# Reading an antibody interface, mutation by mutation

A tryptophan sits in a loop of the DUF2442 domain-containing protein from Gammaproteobacteria, at a site it shares with tyrosines and acidic side chains. Our binder is an antibody Fv. Every structure and binding outcome here is computed; nothing is measured in an assay.

Target: MKLKCFEHLEGYRFMLTFENGEIKQADLQELIGAYVAPDALSTARINPEWECLEFNDGMVDIEPKTLYRYATAAESRQAA

Starting Fv: VH: EVQLVESGGGLVQPGGSLRLSCAASGFTFSDYGMVWVRQAPGKGLEWVAFIFQSSFLIYYADTMKGRFTISRDNSKNTLYLQMNSLRAEDTAVYYCTRDEVPTRHFDVWGQGTLVTVSS VL: DIQMTQSPSSLSASVGDRVTITCSASSSVRYVYWYQQKPGKSPKPWIYRTSSLQSGVPSRFSGSGSGTDFTLTISSLQPEDFATYYCQHGYFDSATFGQGTKVEIK

Modelled complex:
Amino acid sequence: MKLKCFEHLEGYRFMLTFENGEIKQADLQELIGAYVAPDALSTARINPEWECLEFNDGMVDIEPKTLYRYATAAESRQAA
Amino acid sequence: EVQLVESGGGLVQPGGSLRLSCAASGFTFSDYGMVWVRQAPGKGLEWVAFIFQSSFLIYYADTMKGRFTISRDNSKNTLYLQMNSLRAEDTAVYYCTRDEVPTRHFDVWGQGTLVTVSS
Amino acid sequence: DIQMTQSPSSLSASVGDRVTITCSASSSVRYVYWYQQKPGKSPKPWIYRTSSLQSGVPSRFSGSGSGTDFTLTISSLQPEDFATYYCQHGYFDSATFGQGTKVEIK
């Protein structure tokens, strides 16, 4: 499951659009907070070859399936 | 220094239970995912279970079939594996490992604890 | 999920030989990770992100590859390189190791 586009909201919160058309809002702090400092969140981009979310010029990258599973679980936790 | 130390292994009869522990030190335990990997005698590495930093995501290998429970206590820097309904094929060295969650790199390993399931 | 297939499953070589181990993924992956395991010991991280050596790993080791095909190469085998090597990839709902390649001194 590849990432199509994203919008950085505030803090570690992102709006994520996946290739299947699903849109998920997730707080990424628990996934990336140990690896990406708050001032590095503006480096967020989609890798053009792998279509994964990455930070710090590719030094931190997130497997798209990992990101999808995380965002889905985070969405369910918010709804509960 | 970063360390993981497993304990709780031993000899158990089929159908029995064991609880494995993994004590973590030298790093902020709550910042990392944790994994159990096992290795049967003379065999390769087999992933067993994963638990996310805050425990809200937990996954098991299909071969565990609801018999194993992974958990963690971040206040005690400890990872657990509760193993129930043990079978002979569960005989293995069980390793805990630290998971660099975005990349799935298992970058720190404990020494392992042996579980022997035998009549 | 992605399966990792290593070849050969074992090999014998002499000190000084060039050794190549391959790892094939069932579909394209961005990175693979390699681990070294000596008998009676836990696995050690060895190569991360396909080609980066872990701290303390000798420069005679190298990793390469892309897509589905990855290699670990030892340019001049040493006695301390006798071990089993595993490749790995996966997601947090399924991590997959190759079956291992045992390197023995001839």

Numbering runs sequentially along each chain. Antibody residues are marked heavy-chain or light-chain; unmarked residues are the target's. Each candidate is built on the incumbent, the best design so far, and compared with it.

## 1. Heavy-chain E100L and V101L

Heavy-chain E100 packs against Y35, and heavy-chain V101 hydrogen-bonds to it through its backbone. Do two leucines damage binding?

Result: They do; predicted binding suffers. Heavy-chain L100 keeps Y35, but heavy-chain L101 trades the bond for packing on L31. Heavy-chain P102 also leaves Y35, so a looser hold there may be responsible.

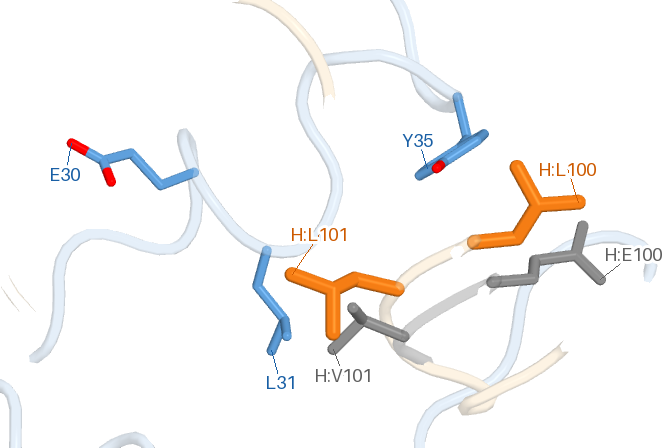
Heavy-chain E100L and V101L near L31 and Y35, with old side chains gray, new ones orange and target residues blue. The close-ups each come from a single predicted structure, whose polar contacts are dashed; some don't hold up in repeat predictions, and the text doesn't count them.

## 2. Heavy-chain S54Y

This serine hydrogen-bonds to E30. Does a tyrosine variant retain less affinity?

Result: Yes, it is predicted to retain less. Only a backbone bond and packing now hold E30, and heavy-chain F56 loses Y70 and A73. The ring probably crowds this loop.

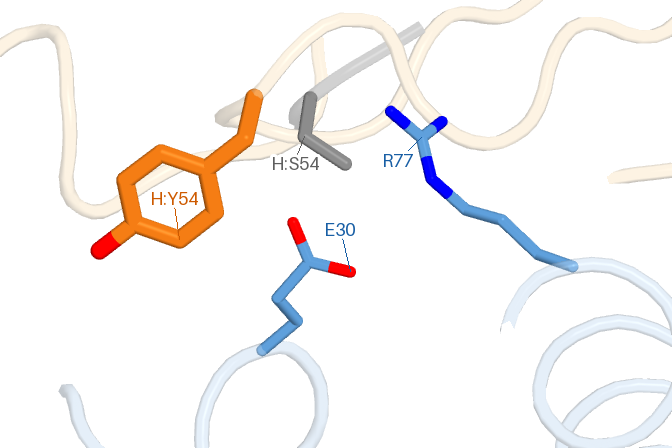
Heavy-chain S54Y beside E30 and R77.

## 3. Heavy-chain F52Y

The phenylalanine packs against E30, L31 and Y70. Would tyrosine be an upgrade?

Result: No, a predicted downgrade. It merely grazes E30 and Y70, suggesting that the added hydroxyl fits this snug spot poorly.

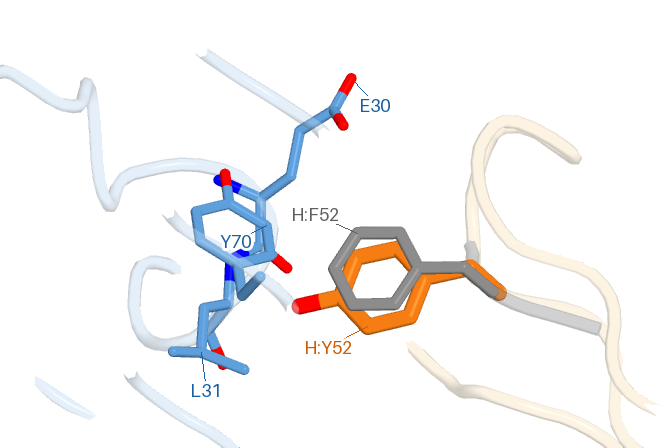
Heavy-chain F52Y with E30, L31 and Y70.

## 4. Heavy-chain S54G, L57K and P102T, light-chain D93E

In order, the original residues bond to E30, touch Y70 and A73, touch Y35 and I62, and salt-bridge R69. How does this candidate compare?

Result: It probably underperforms by far. The model cannot place it reliably, leaving the cause unresolved.

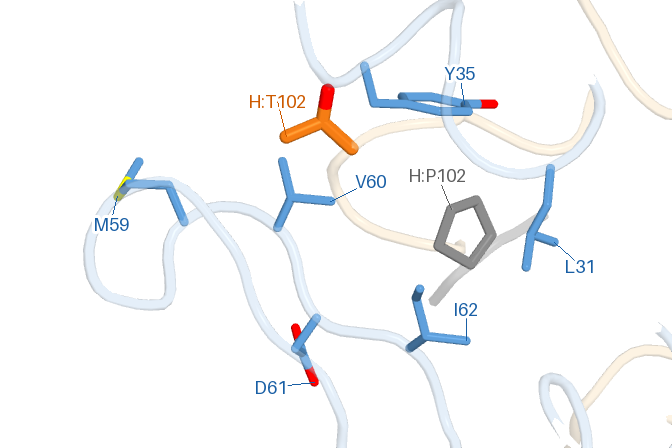
Heavy-chain P102T laid onto the incumbent's pose, near L31, Y35 and I62.

## 5. Light-chain R30N, Y31T, Y91H and D93E

Light-chain R30 rests on W50 and salt-bridges E54 and D61. The others, respectively, graze D61, touch E63 and K65, and pair with R69. Does replacing them improve binding?

Result: No, predicted binding is far worse, with no trustworthy pose. Removing a positive charge from an acidic patch is one possible cause.

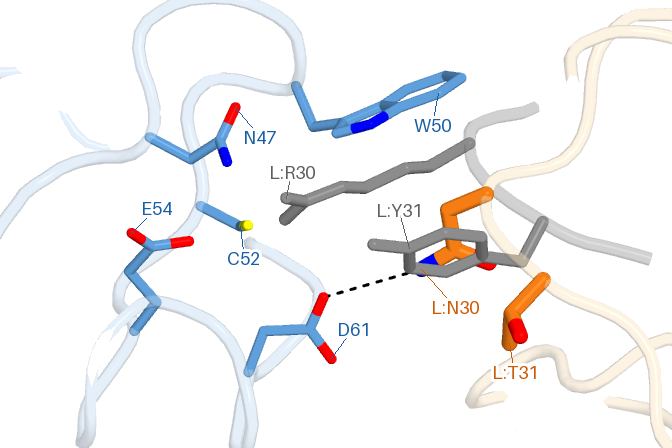
Light-chain R30N and Y31T near W50, E54 and D61.

## 6. Heavy-chain L57R and P102L

Heavy-chain L57 contacts Y70 and A73; heavy-chain P102 contacts Y35 and I62. Would these mutations make the complex more or less stable?

Result: Much less stable, the model predicts. The arginine salt-bridges E30 and the leucine adds L31 and I32, yet heavy-chain F52 and F56 both lose Y70. New contacts may come at the expense of existing packing.

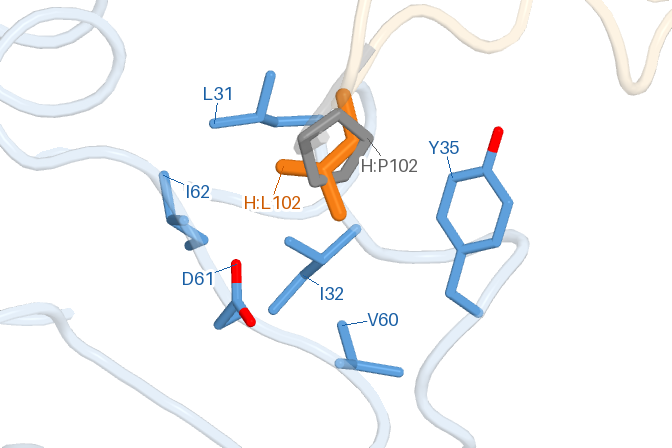
Heavy-chain P102L among L31, I32, Y35 and I62.

## 7. Heavy-chain D31S, F52L, F56W and V101L

In order, the old residues touch A34; touch E30, L31 and Y70; lie along Y70, A73, A74 and R77; and bond to Y35. Do these mutations damage binding?

Result: They don't; predicted binding improves, and this becomes the incumbent. Heavy-chain W56 keeps most of the helix contact and hydrogen-bonds to E30, which phenylalanine's ring cannot do. Heavy-chain L52 touches E30, heavy-chain L101 reaches L31, and light-chain Y31 bonds to D61. The credit cannot be divided.

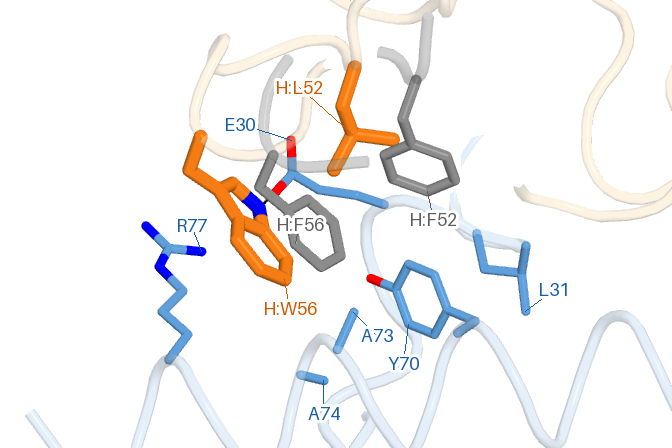
Heavy-chain F56W and F52L with E30, Y70, A73, A74 and R77.

## 8. Heavy-chain L52I and S54N

The leucine packs on E30, while the serine bonds to it through both backbone and side chain. Does this variant retain less affinity?

Result: No, predicted affinity is about the same, and the incumbent stays. Both replacements reproduce those contacts, plausibly because their chemistry is similar.

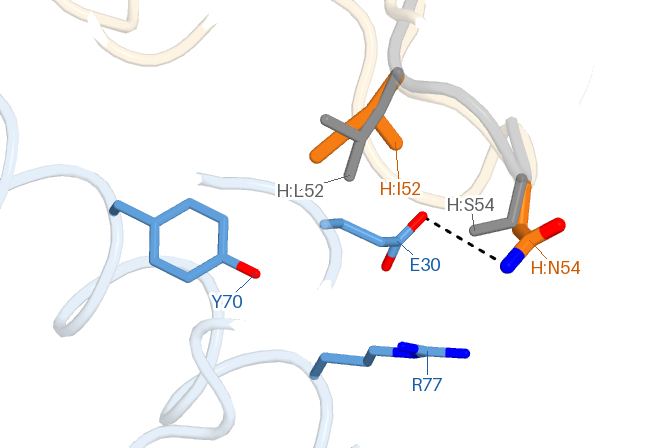
Heavy-chain L52I and S54N near E30 and Y70.

## 9. Light-chain Y31W

The tyrosine touches and hydrogen-bonds to D61. Would tryptophan be an upgrade?

Result: No, the prediction is a wash, so tyrosine stays. Tryptophan also bonds to D61, suggesting either aromatic donor serves, although light-chain R30 loses E63.

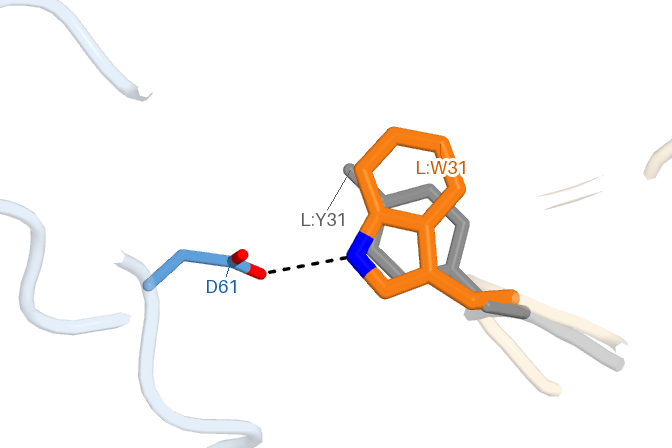
Light-chain Y31W beside D61.

## 10. Heavy-chain Y32L and Q53R

The tyrosine packs against Y35, and the glutamine bonds to E30's backbone. How does this pair compare with the incumbent?

Result: It probably underperforms. Both replacements only brush the target, and heavy-chain S54 loses its backbone bond to E30. A nearby positive charge apparently cannot replace well-placed hydrogen bonds.

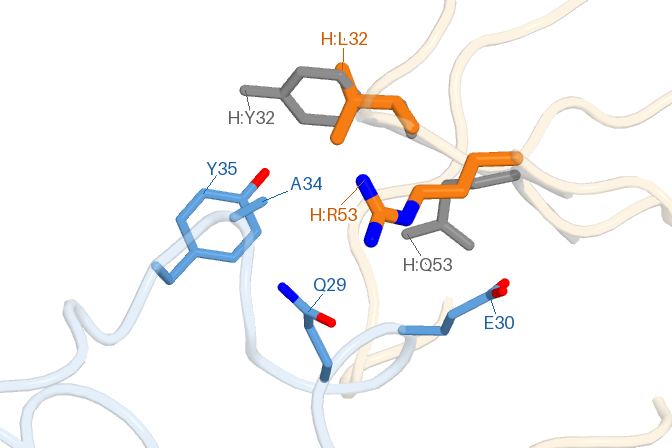
Heavy-chain Y32L and Q53R with Q29, E30, A34 and Y35.

## 11. Heavy-chain W56F and D107Y, light-chain Y31S and G90Y

Heavy-chain W56 bonds to E30 and light-chain Y31 to D61. Heavy-chain D107 skims Y35, and light-chain G90 skims E63 and T66. Does this set improve binding?

Result: No, predicted binding is far worse. Both hydrogen bonds vanish, a likely contributor, and neither new tyrosine gains a firm contact.

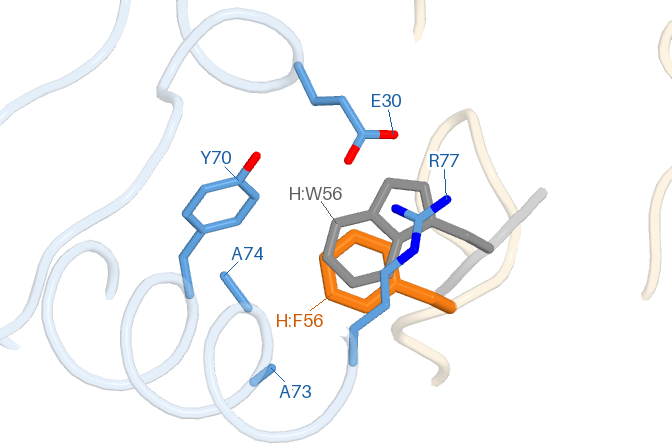
Heavy-chain W56F near E30, A73 and R77.

## 12. Heavy-chain S54Y, beside W56

The serine bonds to E30, now alongside heavy-chain W56. Would tyrosine make this complex more or less stable?

Result: Far less stable, by prediction. It packs on E30 without hydrogen-bonding, again suggesting that this position suits a compact polar residue.

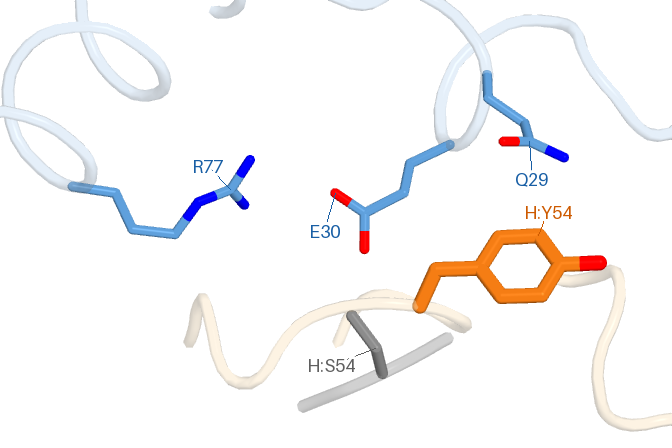
Heavy-chain S54Y with Q29, E30 and R77.

## 13. Light-chain R30K and R49P

Both arginines salt-bridge D61. The first also contacts W50 and E63, while the second bonds to the backbone of G58 and M59. Do these mutations damage binding?

Result: They do; modelled binding suffers. Lysine keeps W50 and D61 but loses E63, and proline makes no lasting contact. Arginine's branched hydrogen-bonding tip is probably missed.

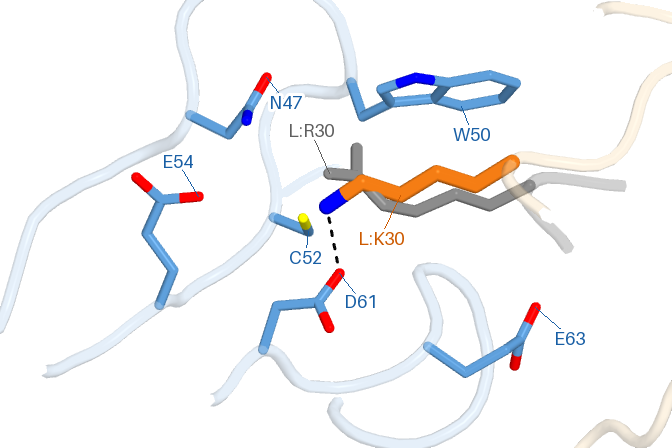
Light-chain R30K near W50, D61 and E63.

## 14. Light-chain H89K

The histidine hydrogen-bonds to E63. Does a lysine variant retain less affinity?

Result: Yes, less is predicted. Lysine finds no stable partner, and light-chain R30 also loses E63. Geometry seems to matter more than opposite charge.

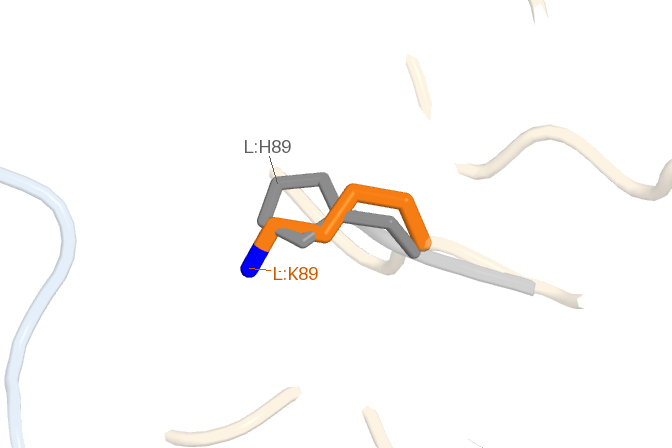
Light-chain H89K, with the old binder laid onto the new pose and no target residue close enough to draw.

## 15. Heavy-chain S54F, E100D and L101F, light-chain V29G

In order, the originals bond to E30, touch Y35, touch L31, and graze W50 and E63. Would this be an upgrade?

Result: No, a predicted downgrade. The phenylalanines pack widely, but the pose shifts, the shorter aspartate hardly reaches Y35, and heavy-chain positions 54 and 56 stop bonding to E30. Extra packing apparently fails to compensate.

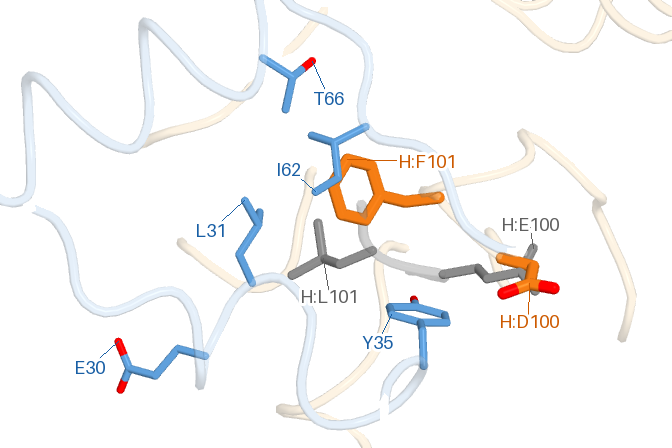
Heavy-chain L101F and E100D with L31, Y35, I62 and T66.

## 16. Light-chain F92L

The phenylalanine touches L31, T66, R69 and Y70. How does leucine compare?

Result: It probably outperforms the incumbent, and replaces it. Leucine gives up L31, keeps the rest and bonds to T66 through its backbone. Heavy-chain L52, W56 and L57 all gain Y70, so the smaller side chain may let the helix settle closer.

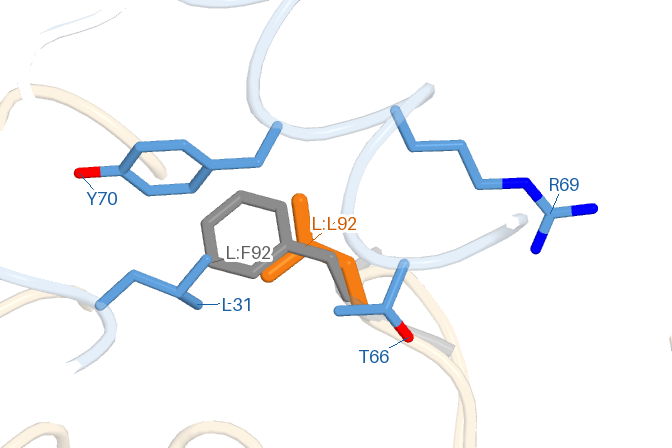
Light-chain F92L among L31, T66, R69 and Y70.

## 17. Heavy-chain L57E, R98G and E100G, light-chain R30G

The heavy-chain originals, respectively, touch Y70, graze Y35 and pack on Y35. Light-chain R30 engages W50, D61 and E63. Does this set improve binding?

Result: No, predicted binding is far worse, and the pose is uncertain. Glycines strip away side chains and may loosen loops, but no single cause is isolated.

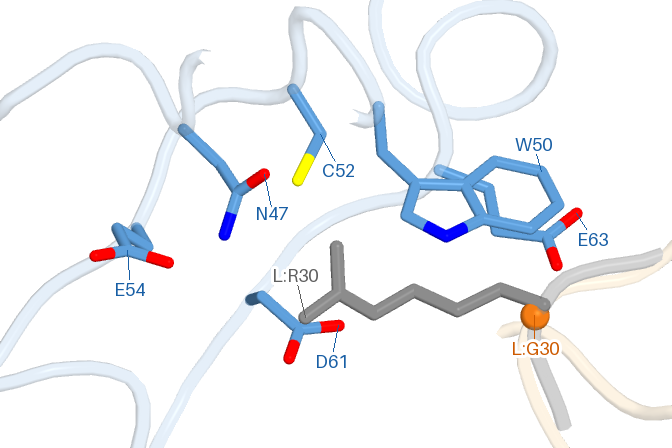
Light-chain R30G laid onto the incumbent's pose, near W50, D61 and E63.

## 18. Heavy-chain G33A and E100L

The glycine has no persistent target contact, and the glutamate packs on Y35. Would this pair make the complex more or less stable?

Result: More stable, the model predicts, so both are kept. Leucine offers Y35 an uncharged surface, while alanine makes no steady contact but may stiffen its loop. Heavy-chain E100L also featured in the losing first candidate, so context seems to matter.

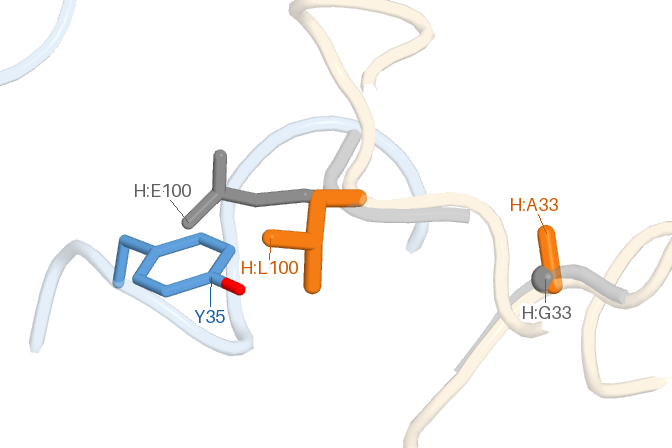
Heavy-chain G33A and E100L with Y35.

## What this target wants

The best design is candidate 18, carrying heavy-chain D31S, G33A, F52L, F56W, E100L and V101L, plus light-chain F92L. It is predicted to bind far better than the start, with a confidently modelled interface.

Final Fv: VH: EVQLVESGGGLVQPGGSLRLSCAASGFTFSSYAMVWVRQAPGKGLEWVAFILQSSWLIYYADTMKGRFTISRDNSKNTLYLQMNSLRAEDTAVYYCTRDLLPTRHFDVWGQGTLVTVSS VL: DIQMTQSPSSLSASVGDRVTITCSASSSVRYVYWYQQKPGKSPKPWIYRTSSLQSGVPSRFSGSGSGTDFTLTISSLQPEDFATYYCQHGYLDSATFGQGTKVEIK

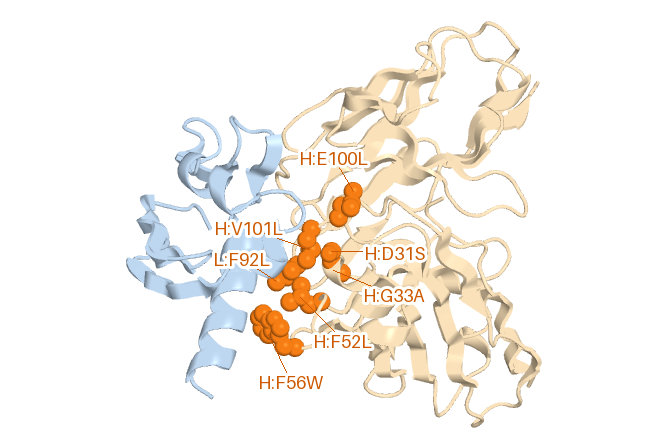
The final complex, with the target pale blue, the binder pale orange and mutated side chains as orange spheres.

Around E30, the predictions favor hydrogen bonds from heavy-chain Q53, W56 and a compact polar residue at heavy-chain 54. Around Y70, they favor leucines at heavy-chain 52 and 57 and light-chain 92. Heavy-chain L100, L101 and P102 supply nonpolar cover for Y35, L31 and I62.

The acidic D61 and E63 appear to want precisely placed donors: light-chain R30, R49 and H89, plus tyrosine or tryptophan at light-chain 31. Light-chain D93 complements R69.

The predictions discourage aromatic rings at heavy-chain 54, tyrosine at heavy-chain 52 and lysine at light-chain 89. Candidates replacing light-chain R30 or heavy-chain L57 or P102 also fare poorly, though those mutations never appear alone.